# Shaping an antibody against an Hpt domain

How can antibody loops cover a largely helical surface where oily side chains lie among charged and polar ones? Burying hydrocarbon is generally favorable, but a polar group stripped of water needs a new partner. This site on an Hpt domain-containing protein from Desulfobulbus sp. posed both demands at once.

Target sequence: MKGQTYRQTIRDHLASAYLLTEEKIDAVLPAFLDTLLAHMLRLEKNLADNDLEQLAKSGHVLKGALLNLGLHELADMAHAIEQCCATPATVPELPQQVSRLRTEIASFTRQAPRRTKQR

Starting antibody Fv: VH: EVQLVESGGGVVQPGRSLRLSCAASGFELRYYHMHWVRQAPGKGPEWVAVIYVSGRFKHSADSVKGRFTISRDNSFNTLYLQMNSLGPEDTAVYYCAREEYLYSEGVLVVFLDFWGQGTLVTVSS VL: QSVLTQPPSVSGAPGQRVTISCTGSSSKIGDGNGFHWYQQLPGRAPKLLIFDNNKRPSGVPDRFSGSKSGTSASLAITGLQTEDEAYYYCQSYLFFFLEVVFGGGTKVTVL

In silico complex, binder last:
């Protein structure tokens, strides 16, 4: 799935669910995407620390953020991570589940390099 | 444990510049959005600016927009505030603060779970 | 224009209950906004006291409690003690404005 498709889904959701203008969406969208990145980074940290309680909590936060942006399929992936934390037999699946979600989120939170890179 | 230590405050004349630093310890700055908050004598806190984890998105209060620039150096675990064109209205104790997240009833909830002790900036004519 | 309005002061005798209101502007504060409270002792930085309306960080005694009704919030202190004499600030986050906003603060005086 392409990052542009995810971004358009978010825009459509913000316009219809919150009645935001295109100008307002442009103003807030970078912040919403960077905050989603922050949630993803915390999820990955908690996995690396083997902290299943915090991993489940960060999965729950990420699920809520994705729903709030209208990304239901990705929210289902975050929910599955949360459920894996509560099911000991599925704990070995967590690295792959987190990696798959990271890949999808990275596709639309990390845009092509901008001119600010010339610094 | 978690500590934030501001420095770089002082007395300056109107129109001058200062650069504040905030040294973080007990956590890695790169996982957090970070804030500056100021408090004028006898007043409540006033939010000044935020820098997001990527460092690319920054947002500041209208009262300081165009004059103050927030930045971060994750390799030194340090937050900065460059303050230009200072006026008497900028006289305050400046705190850095760590953002923490919570998702409650479908809404991202944002609060500041740790604050530094602050550094005093006095703009005197 | 204050987005969050608090009374300038409240007072109570030791052992009494005091409450502090925090009233939000309905134009920027929605029903889903969370409210947080900070205690600032004299000469100190603000410290998180209550988050997400009614949650206490570790180490905060249960005589501090918070509540929310619509776009307004309340902090209650029961069993008032002399060390509770401080300024108390409410805070919210304006999600669609990307701003942290504070109330002007309430001084609690212990008589």
């Amino acid at each position: 799935m392409k990052g542009q498709t995810y971004r358009q889904t978010i825009r459509d959701h913000l316009a219809s669910a919150y009645l935001l203008t295109e100008e307002k969406i442009d103003a807030v969208l970078p912040a919403f995407l960077d905050t989603l990145l922050a949630h993803m980074l915390r999820l990955e940290k908690n996995l690396a620390d083997n902290d299943l309680e915090q991993l489940a909590k960060s999965g729950h936060v990420l699920k809520g953020a994705l729903l709030n942006l209208g990304l239901h399929e990705l929210a289902d992936m975050a929910h599955a991570i949360e459920q894996c934390c509560a099911t000991p037999a599925t704990v070995p699946e967590l690295p792959q589940q987190v990696s798959r979600l990271r890949t999808e989120i990275a596709s639309f939170t990390r845009q092509a390099p901008r001119r600010t890179k010339q610094r | 444990e978690v500590q934030l230590v501001e420095s770089g405050g002082g007395v300056v004349q109107p129109g001058r510049s200062l650069r504040l630093s905030c040294a973080a310890s007990g956590f890695e700055l790169r996982y957090y959005h970070m804030h500056w908050v100021r408090q004028a004598p006898g007043k409540g806190p006033e939010w000044v600016a935020v820098i997001y984890v990527s460092g690319r998105f920054k947002h500041s209060a209208d009262s300081v927009k165009g004059r103050f620039t927030i930045s971060r150096d994750n390799s030194f675990n340090t937050l900065y505030l460059q303050m230009n064109s200072l006026g008497p209205e900028d006289t305050a104790v400046y705190y850095c603060a760590r953002e923490e997240y919570l998702y409650s009833e479908g809404v991202l909830v944002v609060f500041l779970d740790f604050w530094g002790q602050g550094t005093l900036v006095t703009v005197s004519s | 224009q204050s987005v969050l309005t608090q009374p300038p002061s409240v007072s109570g005798a030791p052992g009494q209950r005091v409450t502090i209101s925090c009233t939000g502007s309905s134009s920027k504060i929605g029903d889903g906004n969370g409210f947080h409270w900070y205690q600032q002792l004299p000469g100190r930085a603000p410290k998180l006291l209550i988050f997400d309306n009614n949650k206490r960080p570790s180490g905060v005694p249960d005589r501090f409690s918070g509540s929310k009704s619509g776009t307004s919030a309340s902090l209650a202190i029961t069993g008032l003690q002399t060390e509770d004499e401080a300024y108390y600030y409410c805070q919210s986050y304006l999600f669609f404005f990307l701003e942290v906003v504070f109330g002007g603060g309430t001084k609690v005086t212990v008589l």

All structures and binding outcomes here were computed, not measured. Antibody residues are marked HC (heavy chain) or LC (light chain) and numbered sequentially along each chain; unmarked residues belong to the target. Each candidate was made from, and compared with, the baseline, meaning the best design so far.

## 1. HC Tyr31Phe/Ser54Thr

HC Tyr31Phe/Ser54Thr was disfavored by the calculation. HC Phe31 still lay against Leu41 and Lys45 and added contact with Arg42. HC Thr54 retained a hydrogen bond to Asp34 but lost the backbone one, while HC Phe57 left Pro30. Threonine's branched side chain may have disturbed the loop, although neither mutation was tested alone.

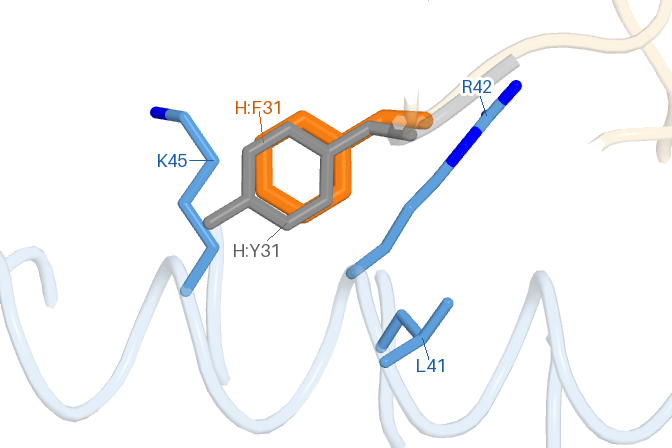
HC Tyr31Phe beside Leu41, Arg42 and Lys45, with the old side chain gray, the new one orange and target residues blue. These views use one predicted model apiece and draw its polar contacts as dashes; the text follows the consensus of the predictions, so the two can differ.

## 2. HC Phe57Met/Tyr103His

The calculation was indifferent to HC Phe57Met/Tyr103His. Methionine covered Pro30 and Ala31 as phenylalanine had. HC His103 gave up tyrosine's contacts with Val61 and Ala65 but hydrogen-bonded to the Gly64 backbone, perhaps an even trade. Neither mutation was kept.

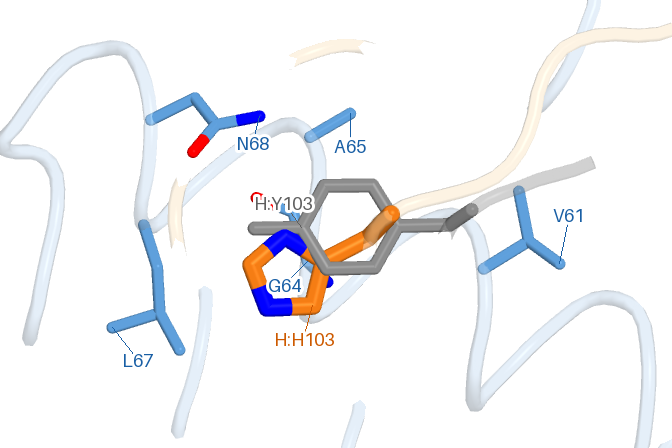
HC Tyr103His near Val61, Gly64 and Ala65.

## 3. HC Leu108Asp

HC Leu108Asp was favored and entered the baseline. In the third heavy-chain loop, leucine had only grazed Thr35, whereas aspartate hydrogen-bonded to Asn68. Giving that amide a polar partner plausibly explained the gain.

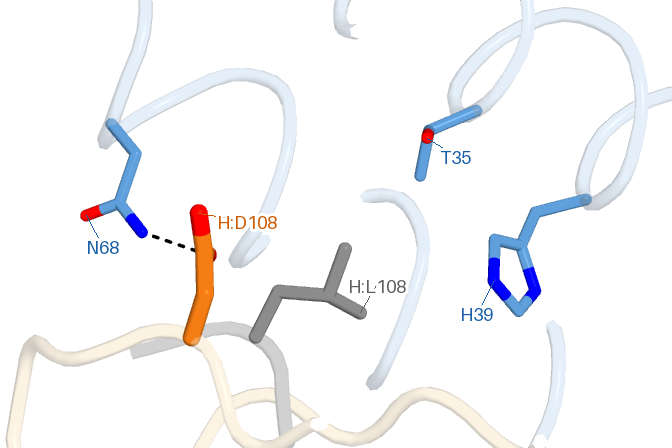
HC Leu108Asp with Thr35, His39 and Asn68.

## 4. HC Phe57Met/Tyr101Leu/Tyr103Leu/Gly106Leu

HC Phe57Met/Tyr101Leu/Tyr103Leu/Gly106Leu was strongly disfavored. HC Leu101 kept Thr35 and His39 but no longer reached Val61 or Ala65, and HC Leu103 lost tyrosine's hold on Gly64 and Asn68. The antibody shifted, and LC Phe96 parted from Tyr18 and Phe32. Removing two broad rings probably cost support, though four simultaneous mutations obscured the cause.

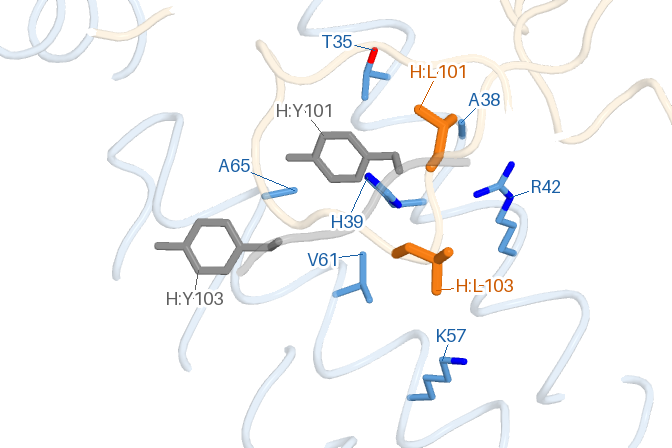
HC Tyr101Leu/Tyr103Leu near Thr35, His39, Val61 and Ala65.

## 5. HC Val53Glu/Tyr103Thr and LC Phe96Trp/Leu98Trp

Combining HC Val53Glu/Tyr103Thr with LC Phe96Trp/Leu98Trp was heavily disfavored. No reliable binding arrangement emerged, so new contacts could not be read. Glutamate may have been repelled by Asp34, which HC Val53 had touched, and the tryptophans may have crowded the patch around Leu20, Val28 and Phe32.

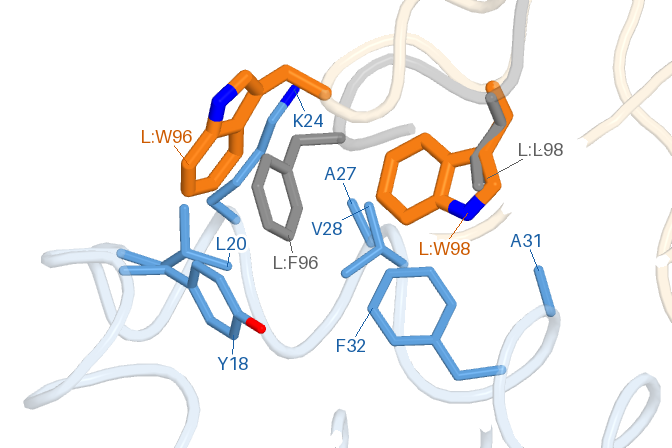
LC Phe96Trp/Leu98Trp laid onto the earlier design's pose, near Tyr18, Leu20, Val28 and Phe32.

## 6. HC Ser104Ala/Val107Phe

HC Ser104Ala/Val107Phe came out about level with the baseline, which was retained. HC Val107 had brushed Asn68, and the larger phenylalanine reached Tyr18. HC position 104 stayed without a lasting contact, while HC Ser54 lost its backbone hydrogen bond to Asp34, possibly offsetting the new packing.

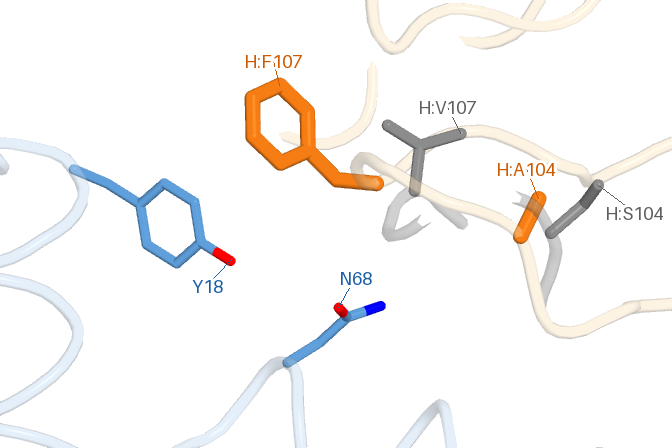
HC Ser104Ala/Val107Phe with Tyr18 and Asn68.

## 7. HC Asp108Leu and LC Gly30Pro

HC Asp108Leu with LC Gly30Pro was disfavored by the calculation. Restoring leucine removed the Asn68 hydrogen bond, and packing elsewhere on Ala65 and Phe32 was lost. This agreed with candidate 3, although the proline, which like glycine made no persistent contact, could have acted indirectly.

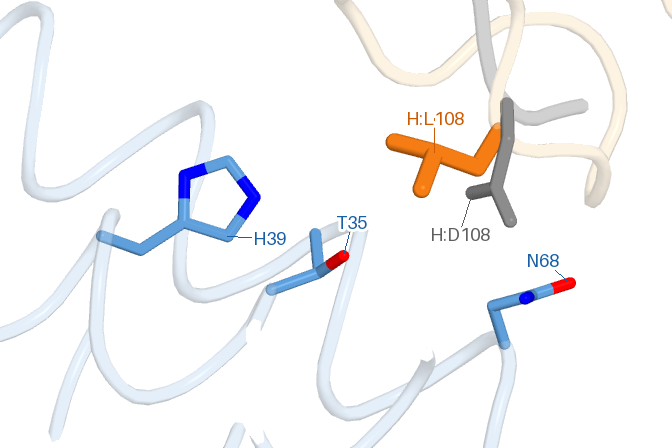
HC Asp108Leu beside Thr35, His39 and Asn68.

## 8. HC Leu102Thr

HC Leu102Thr made no appreciable difference and was dropped. Both side chains merely skimmed Val61, so the change in polarity apparently had little to act on.

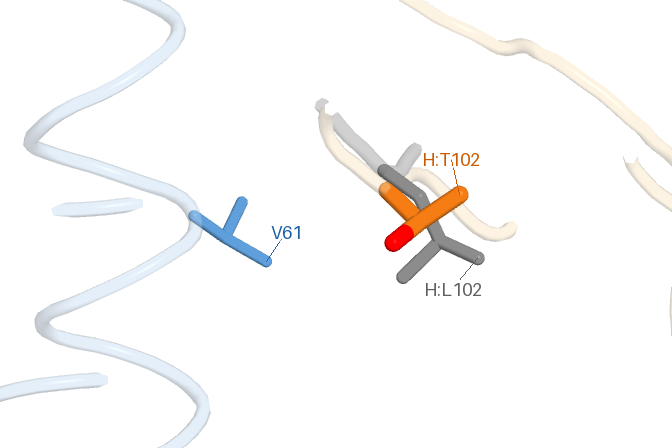
HC Leu102Thr beside Val61.

## 9. HC Val107Ile

With HC Val107Ile, the prediction was essentially unchanged, and valine stayed. The extra carbon left the same glancing contact with Asn68.

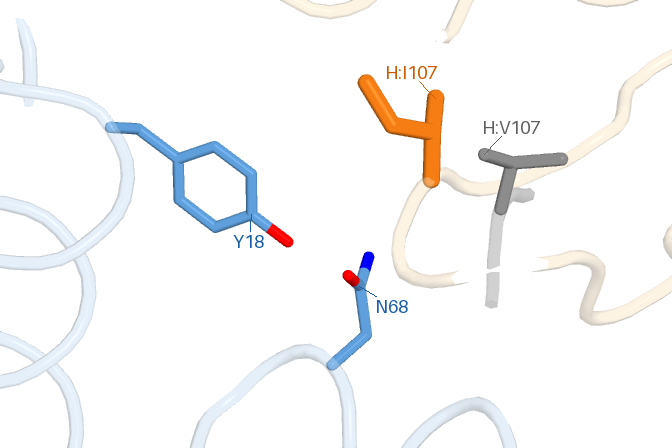
HC Val107Ile near Tyr18 and Asn68.

## 10. HC Tyr101Asn/Ser104Ala/Val107Phe and LC Asp31Gly

Given HC Tyr101Asn/Ser104Ala/Val107Phe and LC Asp31Gly, the calculation favored the candidate, and all four mutations were carried forward. HC Asn101 replaced tyrosine's broad packing with a hydrogen bond to His39. HC Tyr103 took up contacts with Thr35 and Ala65, and HC Phe107 settled against Tyr18, Asn68 and Leu69. HC Asp108 lost its Asn68 bond, and LC position 31 remained off the interface.

The pair HC Ser104Ala/Val107Phe had been neutral in candidate 6, so the gain apparently needed at least one of the other mutations. Perhaps the smaller asparagine let the loop repack.

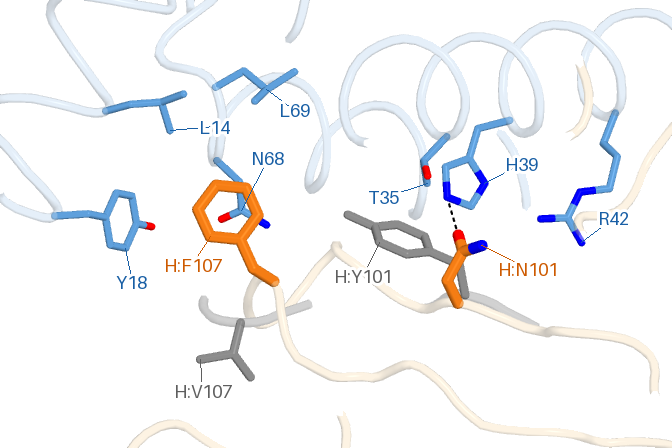
HC Tyr101Asn/Val107Phe with Tyr18, His39, Asn68 and Leu69.

## 11. LC Phe96Glu

LC Phe96Glu proved neutral and was not adopted. Glutamate kept Leu20 but lost the ring's contacts with Tyr18 and Phe32, along with a backbone hydrogen bond to Lys24. Meanwhile, Arg42 exchanged its salt bridge with HC Glu100 for a hydrogen bond with HC Tyr32. The ring seemed dispensable in this baseline, possibly because HC Phe107 also covered Tyr18.

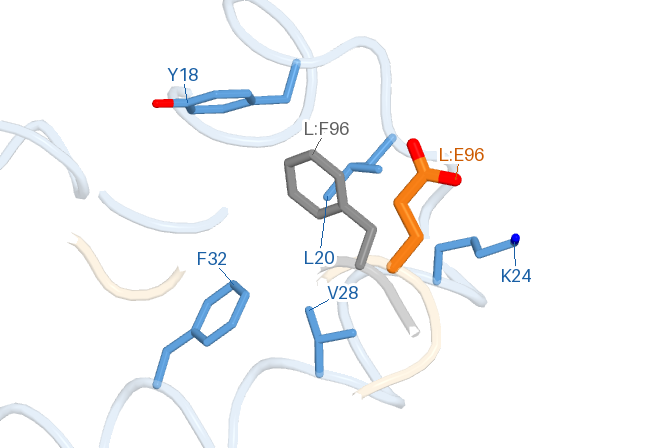
LC Phe96Glu near Tyr18, Leu20, Lys24 and Phe32.

## 12. LC Gly34Ser/Phe96Ile

LC Gly34Ser/Phe96Ile, favored by the calculation, became the baseline. LC Ile96 rested against Leu20 and Lys24, relinquishing Tyr18 and Phe32, while HC Tyr103 gained Phe32 and HC Ala104 gained Gly64. A compact hydrophobic residue may have made room for the heavy-chain loop. LC Ser34, like glycine, had no stable target contact, but an indirect contribution could not be excluded.

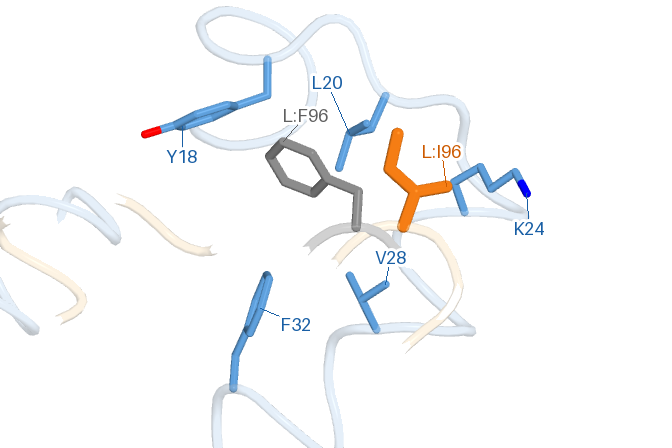
LC Phe96Ile with Tyr18, Leu20, Lys24 and Phe32.

## 13. LC Phe97Tyr

LC Phe97Tyr was neither favored nor disfavored, and the baseline stood. Phenylalanine had scarcely reached Lys24, and tyrosine's added hydroxyl found no steady partner on the target.

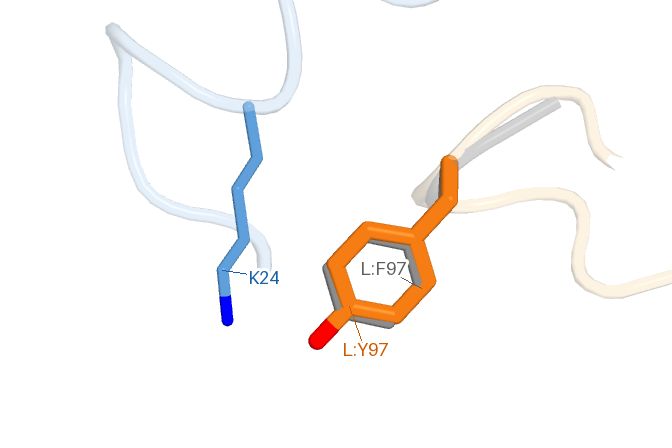
LC Phe97Tyr near Lys24.

## 14. HC Tyr31Asn/Asn101His

HC Tyr31Asn/Asn101His was sharply disfavored. HC Asn31 only brushed Leu41, Arg42 and Lys45, which tyrosine had covered. HC His101 made a backbone hydrogen bond to His39 and lay against Thr35, while HC Tyr103 left Phe32 and Thr35 for His39. Either the missing ring or the rearranged loop, or both, could have been responsible.

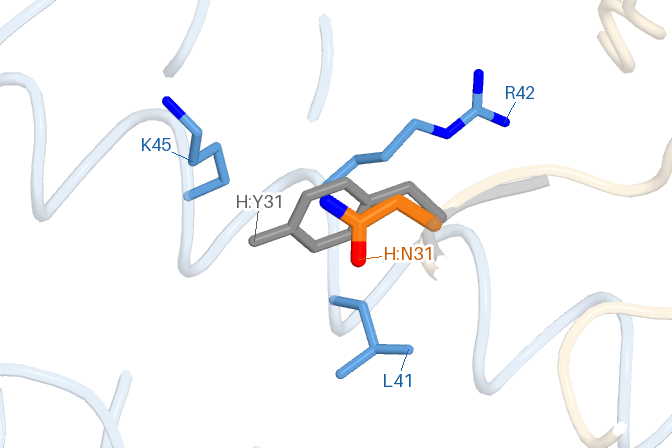
HC Tyr31Asn beside Leu41, Arg42 and Lys45.

## What the predictions favored

Candidate 12 was the best overall, with far better predicted binding than the start. It carried HC Tyr101Asn/Ser104Ala/Val107Phe/Leu108Asp and LC Asp31Gly/Gly34Ser/Phe96Ile.

Final sequence: VH: EVQLVESGGGVVQPGRSLRLSCAASGFELRYYHMHWVRQAPGKGPEWVAVIYVSGRFKHSADSVKGRFTISRDNSFNTLYLQMNSLGPEDTAVYYCAREENLYAEGFDVVFLDFWGQGTLVTVSS VL: QSVLTQPPSVSGAPGQRVTISCTGSSSKIGGGNSFHWYQQLPGRAPKLLIFDNNKRPSGVPDRFSGSKSGTSASLAITGLQTEDEAYYYCQSYLFIFLEVVFGGGTKVTVL

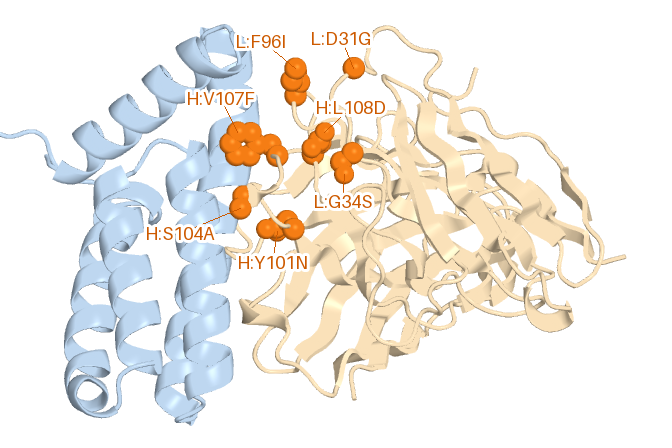
The final complex, with the target pale blue, the antibody pale orange and side chains differing from the start as orange spheres.

The predictions favored aromatic cover from the third heavy-chain loop: HC Phe107 over Leu14, Tyr18, Phe32 and Leu69, and HC Tyr103 against Phe32, Thr35 and Ala65. These came with a small polar residue, HC Asn101, facing His39, and aliphatic LC Ile96 and LC Leu98 on Leu20 and Val28. The gains belonged to combinations, except for aspartate over leucine at HC position 108, whose hydrogen bond did not persist.

The favored design also retained HC Tyr31 across Leu41, Arg42 and Lys45, and polar partners for Asp34 (HC Ser54), Thr35 (HC His33) and Arg42 (HC Glu100). The predictions discouraged combinations that removed the rings at HC positions 31 or 103, or that put an acid beside Asp34 and tryptophans at LC positions 96 and 98. Single swaps at barely engaged positions offered little.